Side-chain replacements in a nanobody against protein N-terminal glutamine amidohydrolase

The target is protein N-terminal glutamine amidohydrolase from Clupeocephala.

Target sequence: MYEEGISPEFTAITPPRADCVYTSCYCEENVWKLCEHIQSQGTCSLDEVYAVFISNENKSIPIWRQKSSRGSEPVIWDYHVVLLHFNPQAQSFVYDLDTTLPFPCPADVYSREAFRSDGVLKPEFRRQVRDVGVFVFV

Starting nanobody, numbered sequentially along the chain: QVQLQESGGGLVQAGGSLRLSCAASGYTVSKDPSGWYRQAPGKEREFVAAIFRSGFLFYADSVKGRFTISRDNAKNTVYLQMNSLKPEDTAVYYCAALELDPIITLYWGQGTQVTVSS

Computed backbone of the complex, before any changes:
Amino acid sequence: MYEEGISPEFTAITPPRADCVYTSCYCEENVWKLCEHIQSQGTCSLDEVYAVFISNENKSIPIWRQKSSRGSEPVIWDYHVVLLHFNPQAQSFVYDLDTTLPFPCPADVYSREAFRSDGVLKPEFRRQVRDVGVFVFV
Amino acid sequence: QVQLQESGGGLVQAGGSLRLSCAASGYTVSKDPSGWYRQAPGKEREFVAAIFRSGFLFYADSVKGRFTISRDNAKNTVYLQMNSLKPEDTAVYYCAALELDPIITLYWGQGTQVTVSS
């Protein structure tokens, strides 16, 4: 799905993951620094971009496919923040600086592989998701 | 409980300056992100500027180079210095606080009117 074809080139809107500014435990700042890059380079309109906050009242949200995972186990974050991009071609991509999945990752792949269903989780681990638009609150 | 009180709005001629203040209580401006949004009549509320825990600053393109967000941790207050004001900056300006713990919650102040005449 991310292989280039004959369509206009749609590349990542951020630098390669290794080149992104990253500070451990500063998830929201890391995401807004991605937004600063997008803004300065004009790789897309920031109206297409959202900071997605994943949290719960217990500060215990599991996310799979994370760099700090032990084997196939999830990482339990107190909260986690990722960038979500909806491009003009109706494609959705997740940029998670902590994921072992591609950067960017198709949103459906990220949902199945990293986020996964709340249905099999004990109530204290179920996630609440809040989108915070960089330029749009709807 | 979080309370945000804006002040400093008013009428100013194009090219002028204003400084907005947002005094916070129940929220520590040095620990979680704070920012400013604005809403012109008949338009959606739009982002203006944010300041983060580390001091990282982020601005909307339309205000970059003209507006400066800052904070005074001792006074628990966030500021927006607005220079080179344009008529299109006319709006109600809202202070916003993004409380990250325990539940991600966005709080708003009551707003302060800024009117820039030509």
């Amino acid at each position: 799905m991310y292989e280039e074809g004959i369509s206009p080139e749609f590349t990542a809107i951020t630098p390669p993951r290794a080149d992104c500014v990253y500070t451990s435990c500063y998830c929201e700042e890391n995401v807004w620094k991605l937004c600063e890059h997008i803004q300065s380079q004009g790789t897309c309109s920031l109206d297409e971009v959202y900071a997605v906050f994943i949290s719960n009242e217990n500060k215990s949200i599991p996310i799979w496919r994370q760099k700090s995972s032990r084997g196939s186990e999830p990482v339990i974050w107190d909260y986690h923040v990722v960038l979500l991009h909806f491009n003009p071609q109706a494609q959705s991509f997740v940029y998670d600086l902590d994921t072992t999945l591609p950067f960017p990752c198709p949103a459906d792949v990220y949902s199945r592989e990293a986020f996964r269903s709340d249905g099999v989780l004990k109530p204290e681990f179920r996630r609440q998701v809040r989108d915070v638009g960089v330029f749009v609150f709807v | 409980q979080v309370q945000l009180q804006e002040s400093g709005g008013g009428l100013v001629q194009a090219g002028g300056s204003l400084r907005l203040s947002c005094a916070a209580s129940g929220y520590t401006v040095s620990k979680d992100p704070s920012g400013w949004y604005r809403q012109a009549p008949g338009k959606e509320r739009e982002f203006v500027a944010a300041i983060f825990r580390s001091g990282f600053l982020f601005y909307a393109d339309s205000v970059k180079g003209r507006f400066t967000i800052s904070r005074d941790n001792a006074k628990n207050t966030v500021y927006l210095q607005m220079n080179s004001l344009k008529p299109e900056d006319t709006a109600v300006y809202y202070c916003a606080a993004l409380e990250l713990d325990p539940i991600i919650t966005l709080y708003w102040g009551q707003g302060t009117q800024v009117t820039v005449s030509s």

All structures here are computed, so every effect on binding is a prediction rather than a measurement.

The starting nanobody is the first reference. Replacing F with K at position 58 and L with R at position 106 makes predicted affinity much lower. In the reference, F58 of CDR2 lies against target W32, C35, E36, Q39, V134 and F135, while L106 of CDR3 touches target F137. The new design has no reliable pose. Both replacements bring positive charge to largely nonpolar contacts, and either could be responsible.

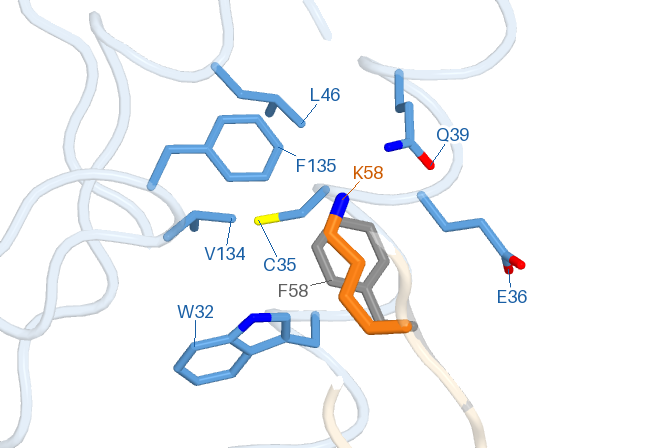
F to K at position 58, laid onto the reference pose near target W32, C35 and F135, with the old side chain gray, the new one orange and target residues blue. Only one of the repeated predictions is pictured each time, with dashes for its possible hydrogen bonds; the text follows the consensus of the predictions, so the two can differ.

With L to I at position 98 and L to W at position 106, the nanobody is far less likely to bind, by the model. The original leucines rest on target F53 and F137, respectively. Tryptophan may be too bulky, or isoleucine's branch awkward, but without a dependable pose the cause stays open.

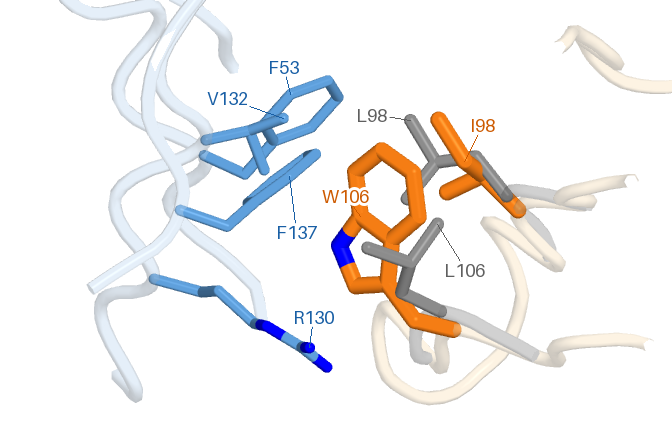
L to I at position 98 and L to W at position 106, laid onto the reference pose near target F53 and F137.

The next design combines L to F at position 57 with I to V at position 103, and is predicted to bind worse. Binder L57 only grazes target E36, whereas I103 lies against target N56 and E57. A shorter valine might give up that contact, though the complex is too uncertain to show it.

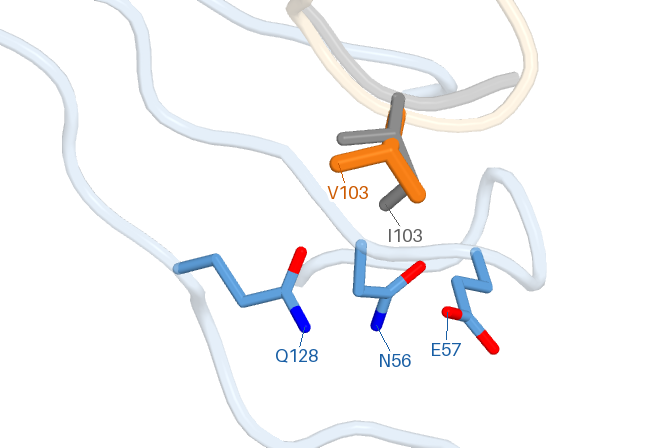
I to V at position 103, with target N56, E57 and Q128.

Changing I to P at position 104 and L to V at position 106 leaves predicted affinity about the same. P104 keeps the contact with target F53 and the backbone hydrogen bond to target R130, but leaves target S55. V106 touches target V138 as well as F137. Gains and losses may cancel, and the reference stays.

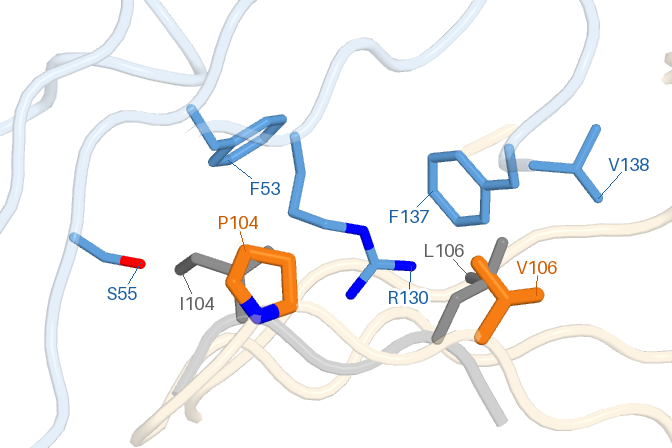
I to P at position 104 and L to V at position 106, with target F53, S55, R130, F137 and V138.

F to Y at position 58, together with L to V at position 106, gives much lower predicted affinity. No trustworthy pose emerges. Since V106 was tolerated in the previous design, suspicion falls on the tyrosine, whose hydroxyl may fit poorly among target W32, C35, V134 and F135.

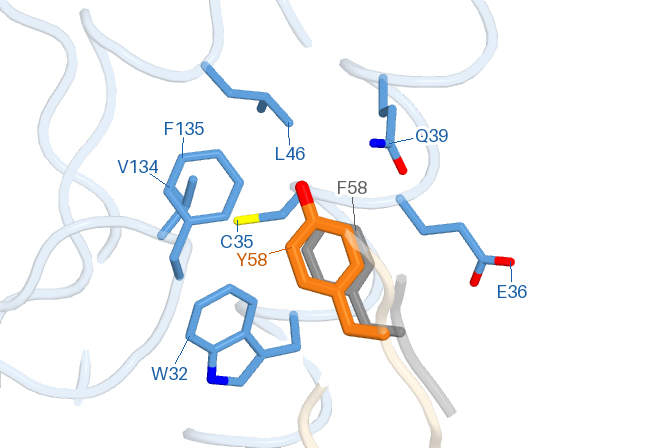
F to Y at position 58, with target W32, C35, V134 and F135.

A design with F to G at position 56 and T to V at position 105 is predicted to bind far worse. Binder F56 covers W32, K33 and E36 on a target helix, while T105 hardly reaches target R130. The new pose is unreliable, but losing the whole aromatic side chain seems the likelier cause.

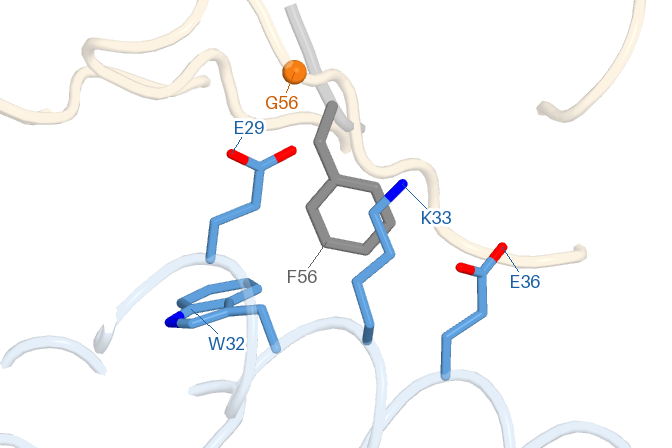
F to G at position 56, with target W32, K33 and E36.

P to G at position 102, on its own, makes predicted affinity much higher. Neither residue does more than brush the target loop around N56 and E57, and the gains appear next door. Binder I103 reaches target Q128, and I104 adds a contact with target Y79 and a backbone hydrogen bond to target S55, although D101 packs less against target K59. Glycine probably frees CDR3 to settle in a way that proline's ring prevents. This design becomes the reference.

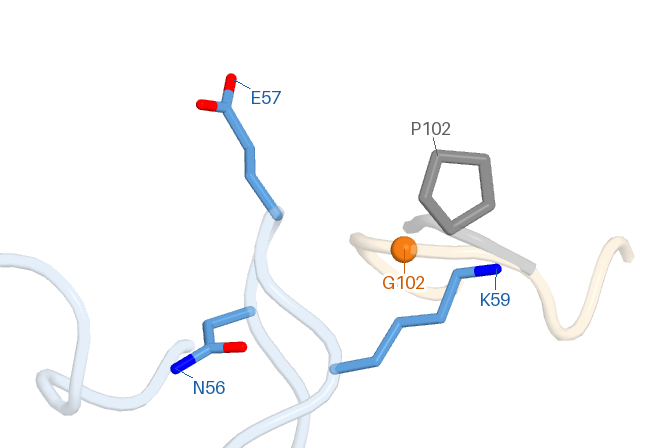
P to G at position 102, with target N56, E57 and K59.

After F to T at position 56, the nanobody is much less likely to bind, by the model. Threonine makes a hydrogen bond to target E29 but gives up the ring's contacts with target W32, K33 and E36. Nearby, binder F58 slips off target C35 and Q39. A small polar group apparently cannot substitute for broad coverage of this helix.

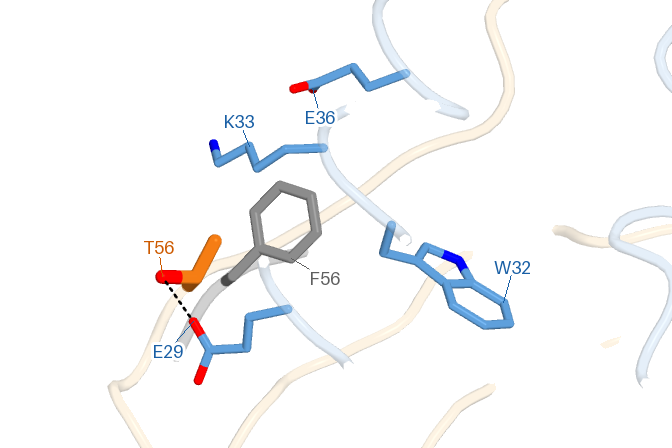
F to T at position 56, with target E29, W32, K33 and E36.

Pairing F to Y at position 58 with I to P at position 104 sharply lowers predicted affinity. Y58 stays on the target helix but loses target V134, as does binder F47. P104 loses target Y79 and the hydrogen bond to target S55, perhaps because proline has no backbone NH to donate. Either replacement could contribute, though both designs with Y58 fare poorly.

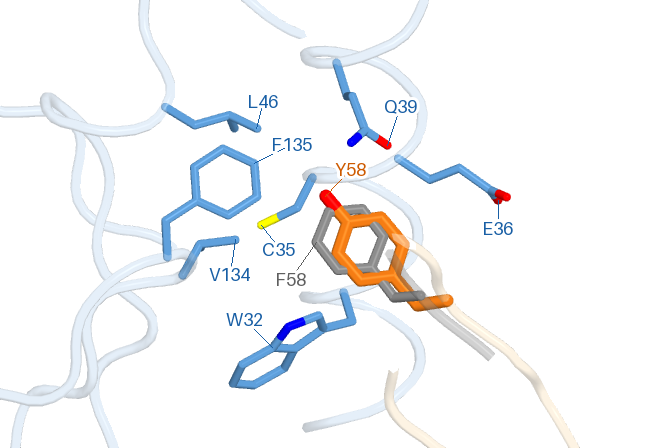
F to Y at position 58, with target W32, C35, E36, Q39 and V134.

Y to D at position 59 leaves the nanobody about as likely to bind, by the model. This CDR2 residue hydrogen-bonds to target Q39 through its backbone both before and after, which probably explains why the side chain matters little. The reference keeps its tyrosine.

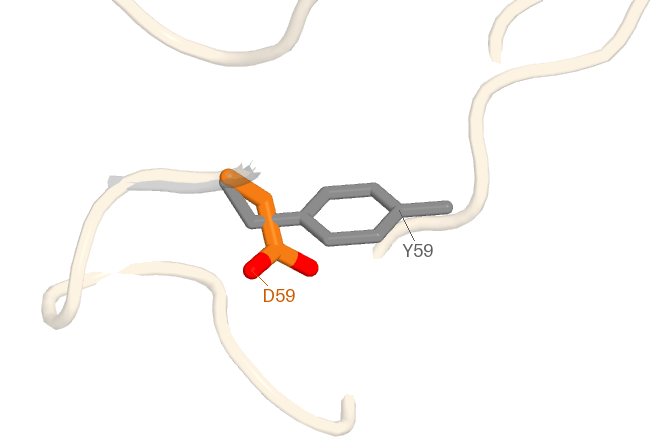
Y to D at position 59, with no target residue near enough to draw.

With L to I at position 98 and T to D at position 105, the design is predicted to bind better. I98 touches target F53 just as leucine did. T105 had no stable contact, whereas D105 forms a salt bridge with target R130. That charge pair is the likelier source of the gain, although the replacements are not separated. Both enter the new reference.

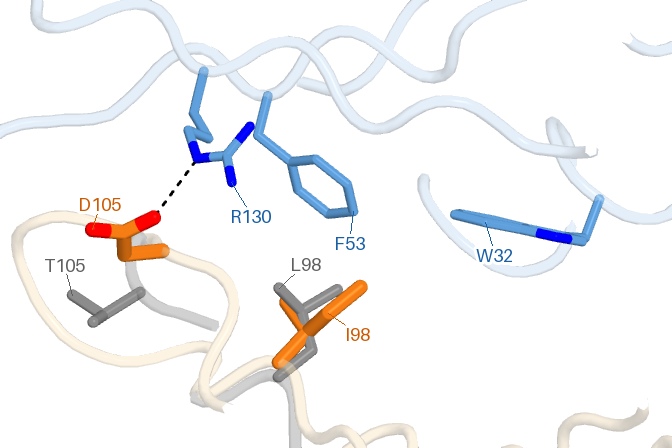
L to I at position 98 and T to D at position 105, with target W32, F53 and R130.

Predicted affinity is essentially unchanged by E to S at position 99. Neither side chain makes lasting contact with the target, and neighboring binder L100 loses its contact with target E28 at no evident cost. The replacement is not kept.

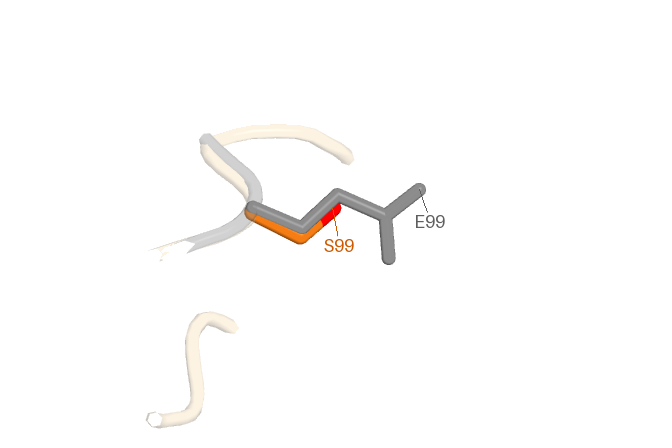
E to S at position 99, with no target residue near enough to draw.

Reverting I to L at position 98 and G to P at position 102 gives a design predicted to bind much worse. L98 still touches target F53. Binder I104, however, loses target Y79 and the backbone hydrogen bond to target S55, both of which arrived with glycine. This points to the proline as the main cause.

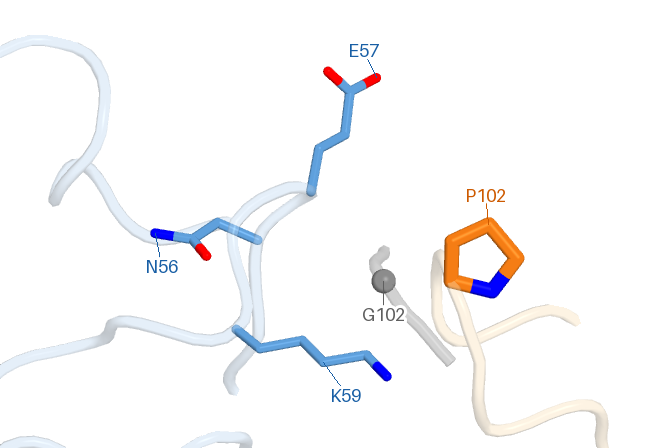
G to P at position 102, with target N56, E57 and K59.

L to F at position 100 and I to V at position 103 together lower predicted affinity. F100 keeps target E28 and F53 but loses Y79. V103 no longer rests on target N56, E57 and Q128. Binder I98 also leaves target F53, and I104 leaves target S55. New framework contacts, including a salt bridge from K64 to target E36, seem unable to offset the looser CDR3.

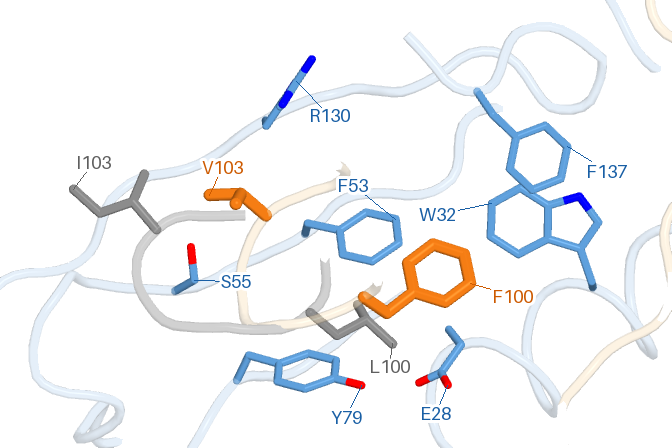
L to F at position 100 and I to V at position 103, with target E28, F53, S55, Y79 and R130.

D to N at position 32 with F to W at position 56 makes the nanobody more likely to bind, by the model. Position 32, in CDR1, has no stable target contact either way. W56 covers target W32, K33 and E36 as phenylalanine did, with a larger ring system. Binder R53 loses a backbone hydrogen bond to target E29 but gains a salt bridge to target E28 and a hydrogen bond to target Y79, and binder Y37 now bonds to the backbone of target V134. Tryptophan is the more plausible driver, though removing a charge at position 32 may help. Both replacements are kept.

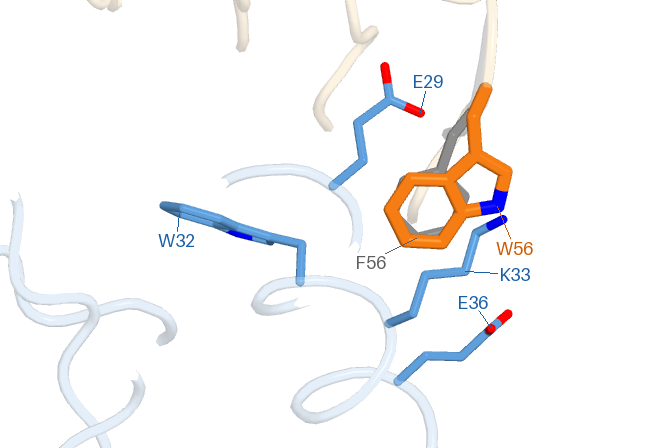
F to W at position 56, with target E29, W32, K33 and E36.

This last reference is the best design overall, with a confidently modeled interface and much higher predicted affinity than the start. It carries D to N at position 32, F to W at 56, L to I at 98, P to G at 102 and T to D at 105.

Final nanobody: QVQLQESGGGLVQAGGSLRLSCAASGYTVSKNPSGWYRQAPGKEREFVAAIFRSGWLFYADSVKGRFTISRDNAKNTVYLQMNSLKPEDTAVYYCAAIELDGIIDLYWGQGTQVTVSS

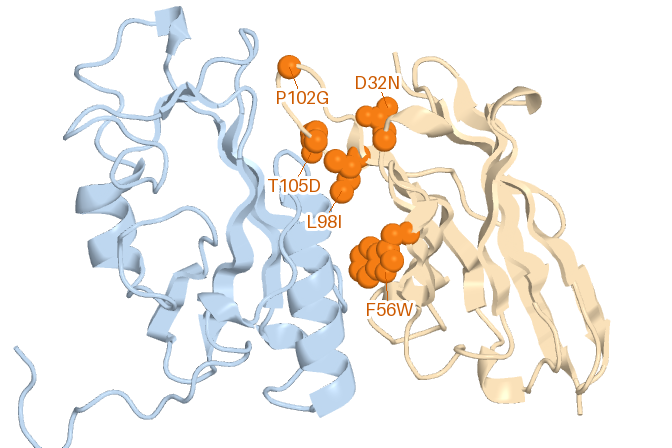
The whole final complex, with the target pale blue, the nanobody pale orange and side chains that differ from the start as orange spheres.

Against the target helix that runs from E28 to Q39, the predictions favor aromatic side chains in CDR2: tryptophan or phenylalanine at position 56, and phenylalanine at 58. Binder F52, R53 and S54, never varied, complete this patch with packing and polar bonds around target E28 and E29. Designs with a small residue at 56, or lysine or tyrosine at 58, are all predicted to bind much worse.

In CDR3, the predictions favor glycine over proline at 102, aspartate at 105 facing target R130, and aliphatic side chains at 98, 100, 103 and 104 against the surface around target F53, S55, N56 and Y79. With glycine in place, proline at 104 looks risky, as do phenylalanine at 100 and valine at 103, though each was tried only alongside another replacement.

Target F137 is held by framework Y37 and W108 together with position 106, where the predictions favor a modest aliphatic residue and arginine and tryptophan appear only in poorly faring designs. The side chains at binder positions 59 and 99 seem to matter little.